A phenylalanine on one helix of the target offers a nonpolar patch amid the arginines, lysine and acidic residues of the binding site. The target is a four helix bundle protein from Roseisolibacter agri, and the binder is a 65-residue minibinder.

Target sequence: MQPARRPSQPAVSFRDLRVWQEAIKLVVDVRPLCANLRQSRHWDLADQLRRAARSVHANLAEGWGRRTVRDRAKFYTESWSSLQEVETLLIEASTDDCTPAELLQPCIRRVHNTTRLLSAFRRATREKTESAEAEDGTAEDGTASNDEA

Starting binder: MSEDYESEEEFVEDTMAYVSAWAGPDHEEARKLLKKKVEKEKDPERKKILKKMLEKFEKMLAARQ

Modelled complex:
Amino acid sequence: MQPARRPSQPAVSFRDLRVWQEAIKLVVDVRPLCANLRQSRHWDLADQLRRAARSVHANLAEGWGRRTVRDRAKFYTESWSSLQEVETLLIEASTDDCTPAELLQPCIRRVHNTTRLLSAFRRATREKTESAEAEDGTAEDGTASNDEA
Amino acid sequence: MSEDYESEEEFVEDTMAYVSAWAGPDHEEARKLLKKKVEKEKDPERKKILKKMLEKFEKMLAARQ
């Protein structure tokens, strides 16, 4: 007994996505920083940083499973917003003299790598959405692209 | 040399991220997009990299049949 032909959405795991792997590593990287922030009595900052870092990878995984590019783009935008939150919380942590650079620098590098990859994700879904709208016909804002002439 | 190596890794990662986000789990759409990127790429070194990526992907798809 063999299974029927697989659906058009094969079981490709989000675990294979480099951007997701980087987002998981971000959680690992922030862990010792959060411990340091708690020792410095920055309880709220540590908790916000931990939750924001978790949200980056969680939204990526959820978006990957969505059927339409529009739904995927929404989750990738939420992931990007969480990554921006991580970045600004890292900047806040850097203003505290008790925050060691050895704990900050890996997090900053991880944010930059994750941002680059996530930007590619968001760019692709935006461009695909725009391409689908153009193919949908006369509803284009197509006169705008020719206004330069 | 090591800068070129790091740039190539980033190029591959960025390309795979873009293609994956575009196609989602639709492997045929990913194949078509990657093929188009090979055709449009002007940099000979990047074109070689894209061709290797496409060949590896097509081999994986054929193995799944």

That phenylalanine is the target's F121, and the binder's first helix lies across it. All structures and outcomes here come from computer prediction, with no experiment to confirm them. Each step edits the reference, meaning the best design so far, and is compared with it.

## Step 1: E29D

In which direction does E29D shift affinity for the target?

Prediction: Neither; affinity is likely unchanged.

The binder's E29, in helix 2, forms a salt bridge with the target's K128. Aspartate is shorter but keeps the charge and the bridge, which may explain the tie. The starting design remains the reference.

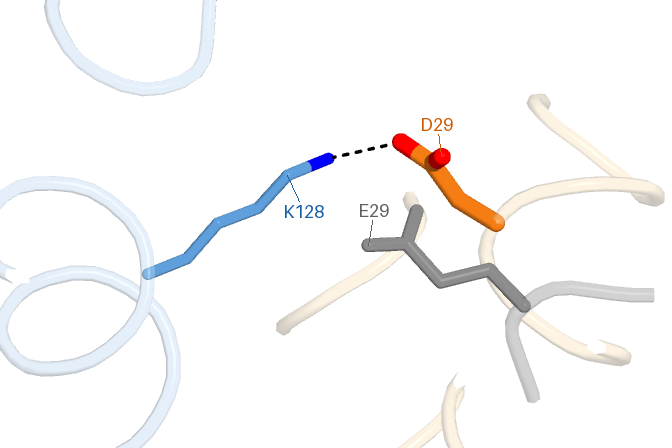
E29D beside the target's K128, with the old side chain gray, the new one orange and target residues blue. These views use one predicted model apiece and draw its polar contacts as dashes; some don't hold up in repeat predictions, and the text doesn't count them.

## Step 2: E10K

Is the E10K variant worse at binding than the reference?

Prediction: No, it is equivalent.

In helix 1, the binder's E10 rests against the target's R116 without a salt bridge. Lysine makes the same contact despite its opposite charge, suggesting that charge matters little here. The edit is not kept.

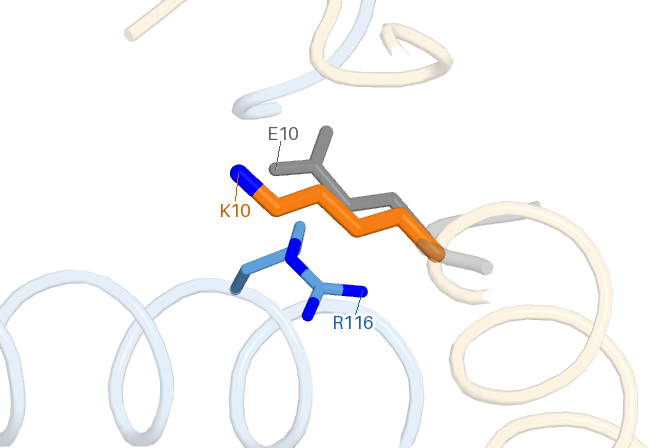
E10K with the target's R116.

## Step 3: E13I/G24D

Does E13I/G24D weaken the interaction?

Prediction: Yes, it weakens it greatly.

The binder's E13, in helix 1, bridges to the target's R18 and R116, which isoleucine cannot do. The binder's loop residue G24 grazes the target's W64 and R72, and aspartate adds bulk and charge there. The variant cannot be placed reliably on the target, and either edit could be responsible. Both are dropped.

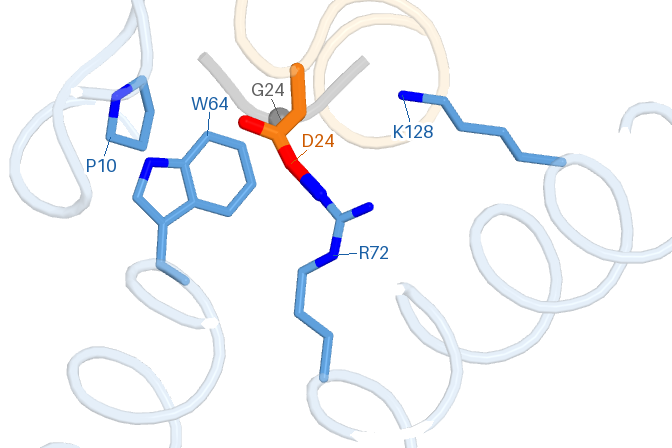
G24D with the target's P10, W64, R72 and K128.

## Step 4: A17P/D26E

True or false: A17P/D26E strengthens binding.

Prediction: False; binding gets much weaker.

The binder's A17 sits against the target's F121, while its loop residue D26 has no lasting partner. The variant's position is uncertain. Proline disrupts helical hydrogen bonding, making a distorted helix 1 plausible, though the edits are not separated. Neither is kept.

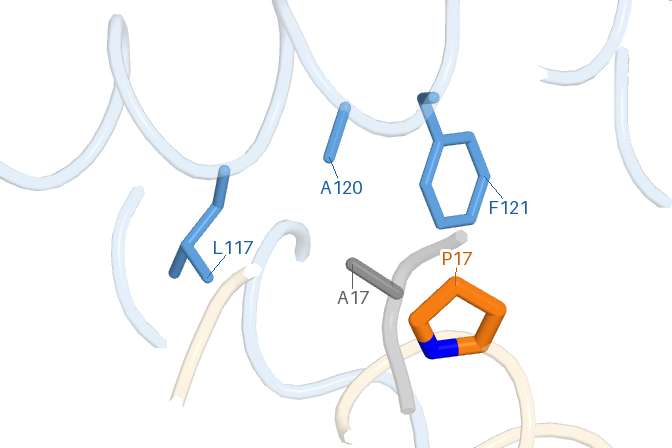
A17P laid onto the earlier design's pose, with the target's L117, A120 and F121.

## Step 5: S20W/E29Y

Is S20W/E29Y an upgrade?

Prediction: No, a large downgrade.

The binder's small S20, in helix 1, nestles against the target's W64 and F121, where tryptophan may not fit. Tyrosine at binder position 29 also gives up the charge that pairs with the target's K128. No dependable arrangement emerges to distinguish these explanations, and the reference stands.

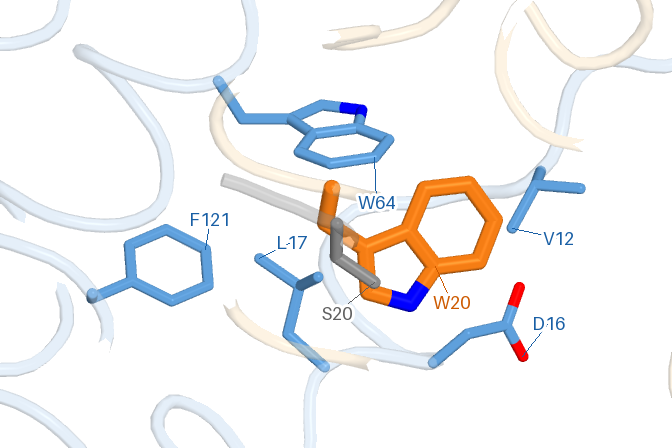
S20W with the target's V12, D16, L17, W64 and F121.

## Step 6: Y18M/E29G

If the Y18M/E29G variant were made, would it lose grip on the target?

Prediction: Yes, its grip would loosen.

The binder's Y18, in helix 1, lies along the target's R123, A124 and E127 and hydrogen bonds to E127. Methionine lacks both ring and hydroxyl, while glycine at binder position 29 cannot form a salt bridge. Either loss could matter, and the new contacts are unresolved. The pair is discarded.

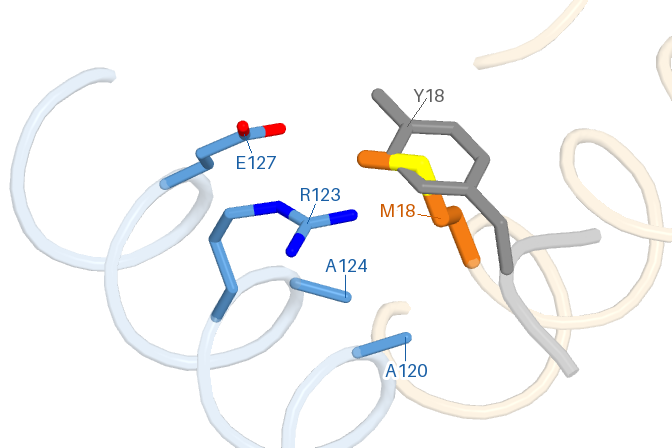
Y18M with the target's A120, R123, A124 and E127.

## Step 7: D14F/A21V

Which way does D14F/A21V move affinity?

Prediction: Neither way; affinity likely stays about the same.

Both positions lie in helix 1, and the binder shifts on the target. Its D14 bridges to the target's R116, whereas F14 meets R123, A124 and E127. Its A21 touches the target's F121, whereas V21 also reaches Y76 and A124 and makes a backbone hydrogen bond with R72.

The binder's Y18 loses its hydrogen bond to the target's E127. New packing seems to offset lost polar contacts, and the reference is unchanged.

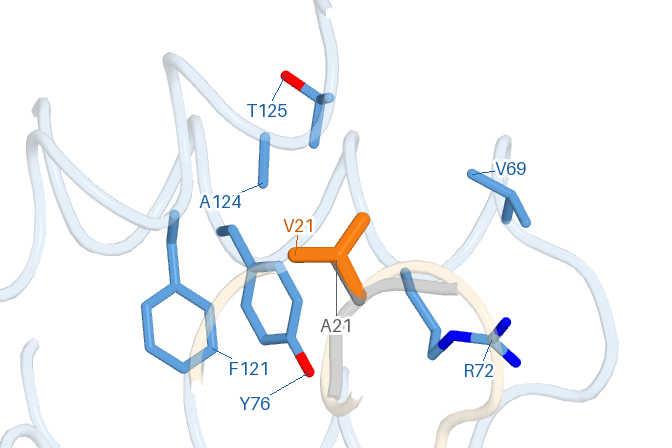
A21V with the old binder laid onto the new pose, near the target's R72, Y76, F121 and A124.

## Step 8: A21M/W22Q

Does the A21M/W22Q variant bind worse than the reference?

Prediction: Yes, it is worse.

At the end of helix 1, the binder's W22 leans on the target's A124, E127 and K128, with a backbone hydrogen bond to K128. Glutamine removes that broad ring, and methionine at binder position 21 may crowd the target's F121. With the pose in doubt, neither edit can be singled out. Both are set aside.

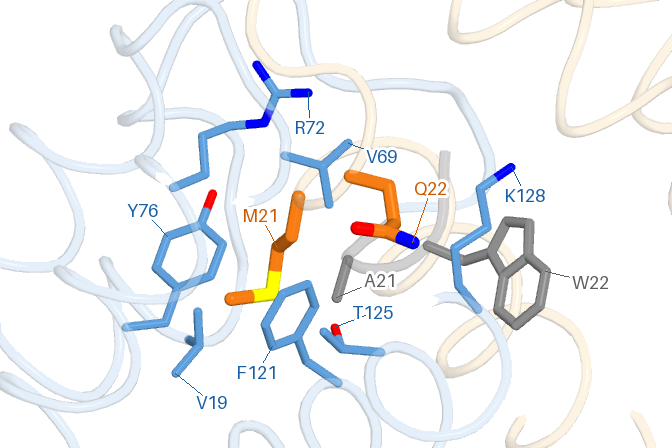
A21M/W22Q with target residues including R72, Y76, F121, T125 and K128.

## Step 9: E10D/A17S

Does E10D/A17S weaken the interaction with the target?

Prediction: No, it is essentially unaffected.

The binder's D10 gains a salt bridge to the target's R116, which E10 only rests against. Its more polar S17 merely brushes the target's L117, A120 and F121, giving up alanine's firmer contact with F121. These changes may cancel, and the edits are not carried forward.

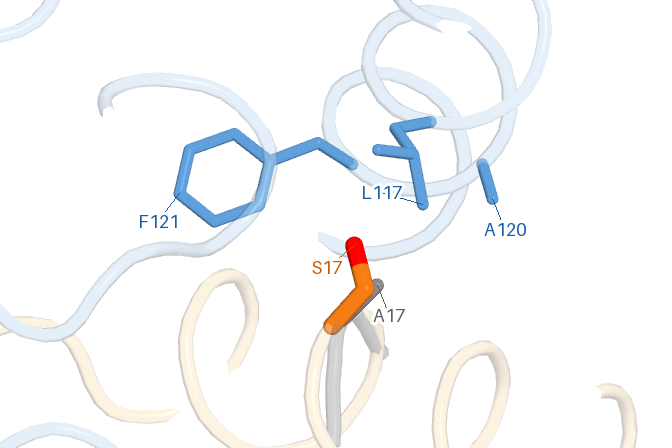
A17S with the old binder laid onto the new pose, beside the target's L117, A120 and F121.

## Step 10: A23Y

True or false: A23Y strengthens binding.

Prediction: False; binding gets weaker.

The binder's A23 closes helix 1 and only skims the target's R72. Tyrosine can stack against arginine, but this variant finds no convincing placement. The ring may be too large for this spot, though the contacts cannot confirm it. Alanine stays.

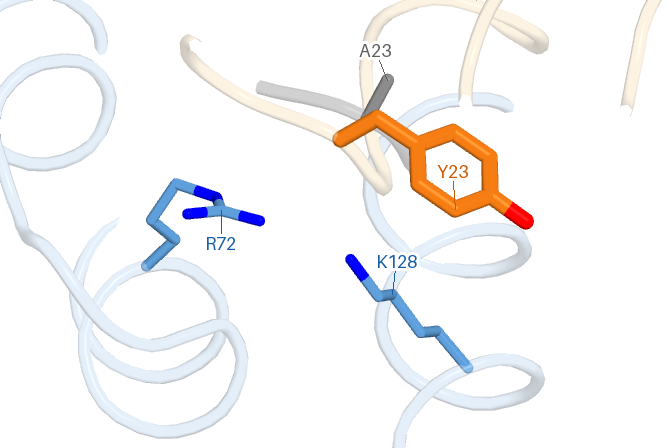
A23Y laid onto the earlier design's pose, with the target's R72 and K128.

## Step 11: K56A

Is K56A an upgrade?

Prediction: Yes, an upgrade.

The binder's K56, in helix 3, has no consistent target contact, and alanine only grazes the target's S8. Elsewhere, the binder's V12 meets the target's P7, and its H27 hydrogen bonds to the backbone of the target's A11. Removing a long, charged side chain may let this stretch of the target settle closer. The K56A variant becomes the reference.

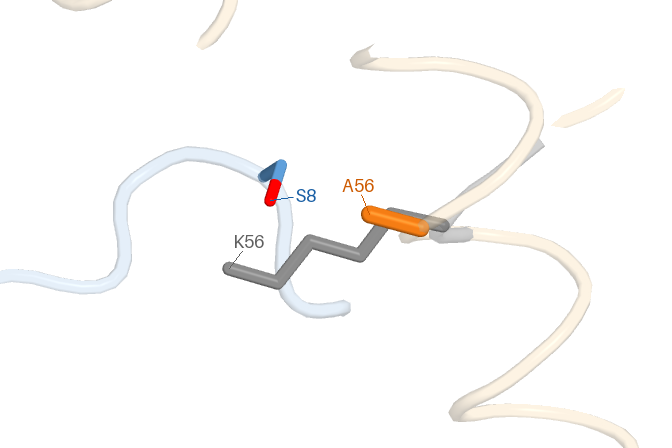
K56A with the target's S8.

## Step 12: Y18H

Would a Y18H variant lose grip on the target?

Prediction: Yes, its grip would loosen.

Histidine keeps tyrosine's hydrogen bond to the target's E127 and its contact with A124, but no longer lies against R123 or E127. The binder's A17 and W22 also lose touch with the target's F121 and A124, respectively. Tyrosine's larger surface apparently contributes more than a hydrogen bond alone, and Y18 stays.

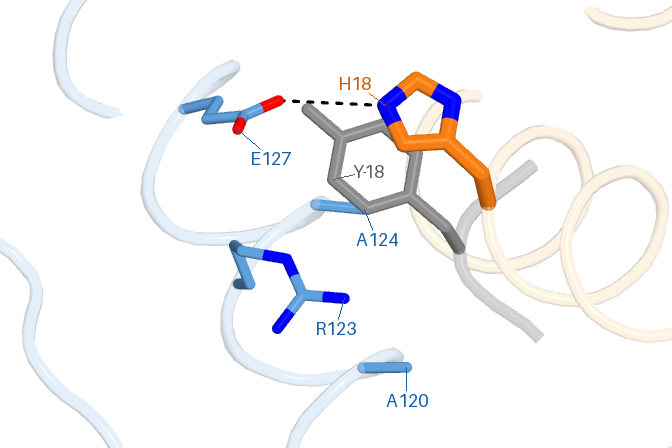
Y18H with the target's A120, R123, A124 and E127.

## Step 13: A21I

In which direction does A21I shift affinity?

Prediction: Downward; affinity likely drops sharply.

Isoleucine replaces the binder's small contact with the target's F121 with a bulky, branched group, and no trustworthy pose results. Space here is probably tight. Valine is tolerated in step 7, but it is smaller and comes with D14F and a shifted pose. The edit is dropped.

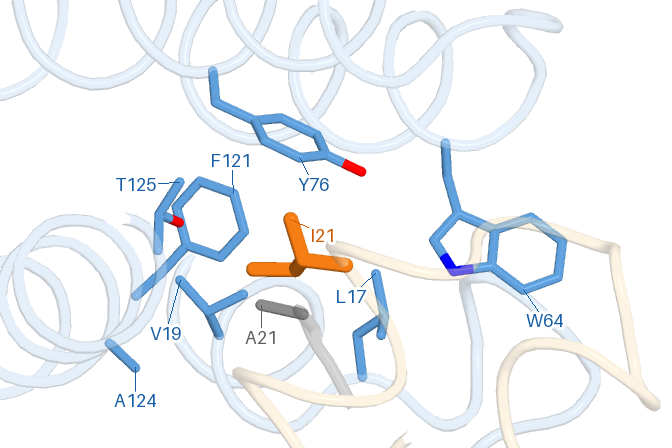
A21I with target residues including W64, Y76, F121, A124 and T125.

## Step 14: E13F

Is the E13F variant a worse binder than the reference?

Prediction: Yes, it is far worse.

Phenylalanine cannot reproduce the salt bridges from the binder's E13 to the target's R18 and R116, and the complex is left without a well-defined arrangement. This lone edit suggests that losing the acid could also be enough to explain step 3. E13 stays.

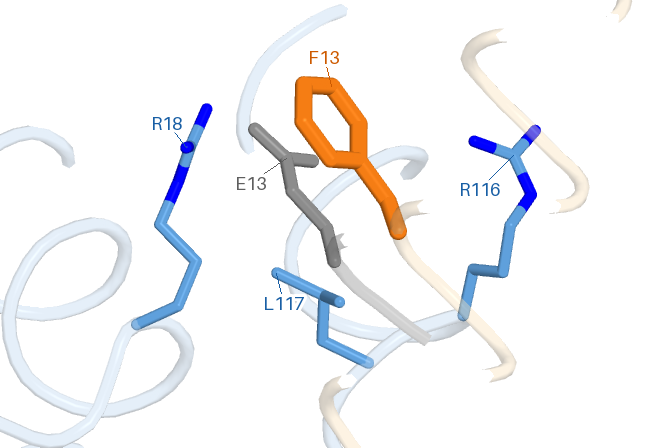
E13F with the target's R18, R116 and L117.

## Step 15: A21G

Does A21G weaken the interaction?

Prediction: No, the interaction tightens greatly.

Glycine gives up alanine's contact with the target's F121 and gains a backbone hydrogen bond with the target's T125. Removing the methyl group plausibly lets helix 1 approach more closely, consistent with the crowding inferred for isoleucine.

In helix 3, the binder's R64 gains a salt bridge to the target's D16, while the contacts with target P7 and A11 from step 11 disappear. A21G joins K56A in the reference.

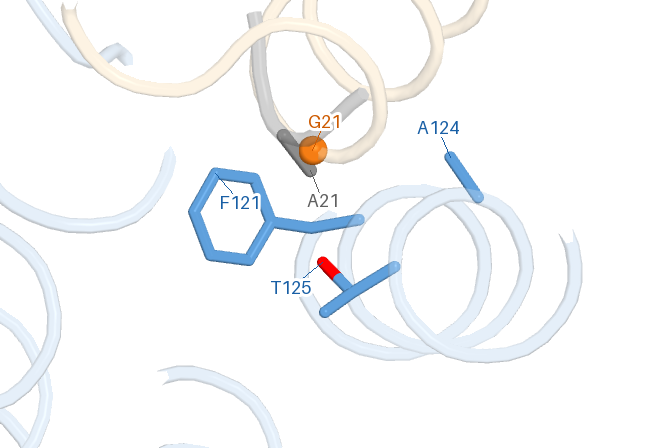
A21G with the target's F121, A124 and T125.

## Step 16: S20Q/F57Y

True or false: S20Q/F57Y strengthens binding.

Prediction: True, binding improves.

The binder's S20 touches the target's W64 and F121, whereas the longer, flexible Q20 lies against the target's L17. In helix 3, the binder's F57 presses on the target's V12, which Y57 only brushes. These contacts do not clearly explain the gain, and neither edit can take sole credit. Both enter the reference.

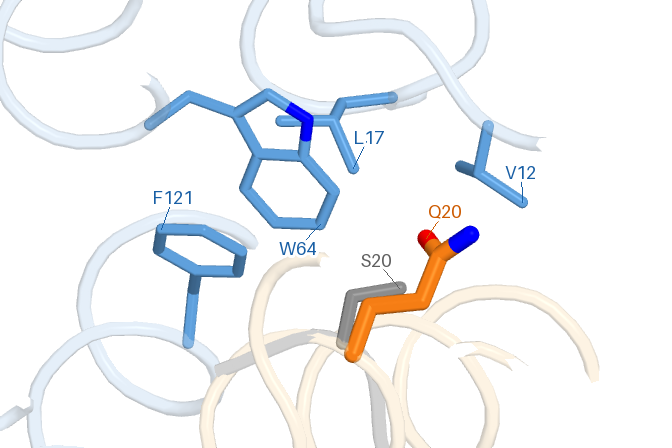
S20Q with the target's V12, L17, W64 and F121.

## Step 17: E13R

Is E13R an upgrade?

Prediction: No, a large downgrade.

The binder's R13 lies against the target's R18 and L117, but the salt bridges to R18 and R116 are gone. Its Q20 gains hydrogen bonds to the target backbone, while its W22 loses the one with the target's K128. Placing a positive charge between arginines is probably costly, and the reference stands.

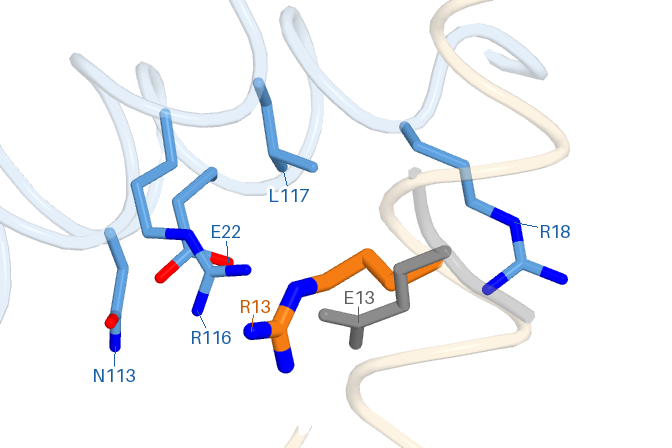
E13R with the target's R18, E22, N113, R116 and L117.

## What this target wants

The best design overall carries S20Q/A21G/K56A/F57Y. It is predicted to bind far better than the start, with a confidently modelled interface.

Final binder: MSEDYESEEEFVEDTMAYVQGWAGPDHEEARKLLKKKVEKEKDPERKKILKKMLEAYEKMLAARQ

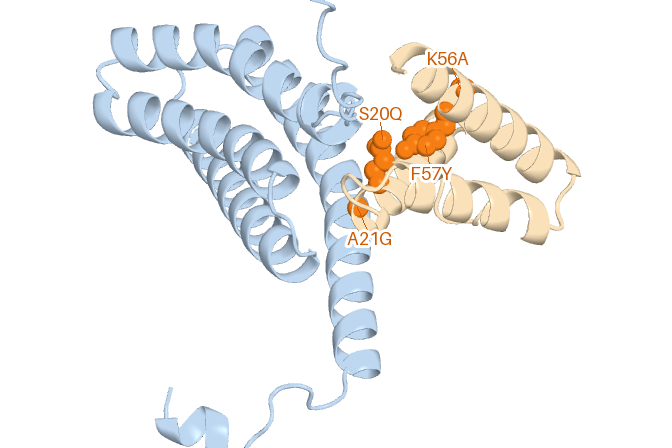
The whole final complex, with the target pale blue, the binder pale orange and side chains that differ from the start as orange spheres.

The predictions favor an interface carried by the binder's first helix. Position 13 wants an acid to pair with the target's R18 and R116, supported by the binder's D14. Tyrosine at binder position 18 and tryptophan at 22 cover the target's helix from R123 to K128, although only tyrosine is tested by a lone edit. Between them, position 21 does best as glycine, with its backbone bonded to the target's T125.

Around this core, the predictions favor alanine over lysine at binder position 56, and Q20 and Y57 as a pair. The binder's R64 and E29 pair with the target's D16 and K128. Aspartate serves equally at binder position 29, and position 10 accepts either charge.

They argue against nonpolar or positive side chains at binder position 13, histidine at 18, and large side chains at 21 or 23. Proline at 17 and tryptophan at 20 also look risky, though each appears only alongside another edit.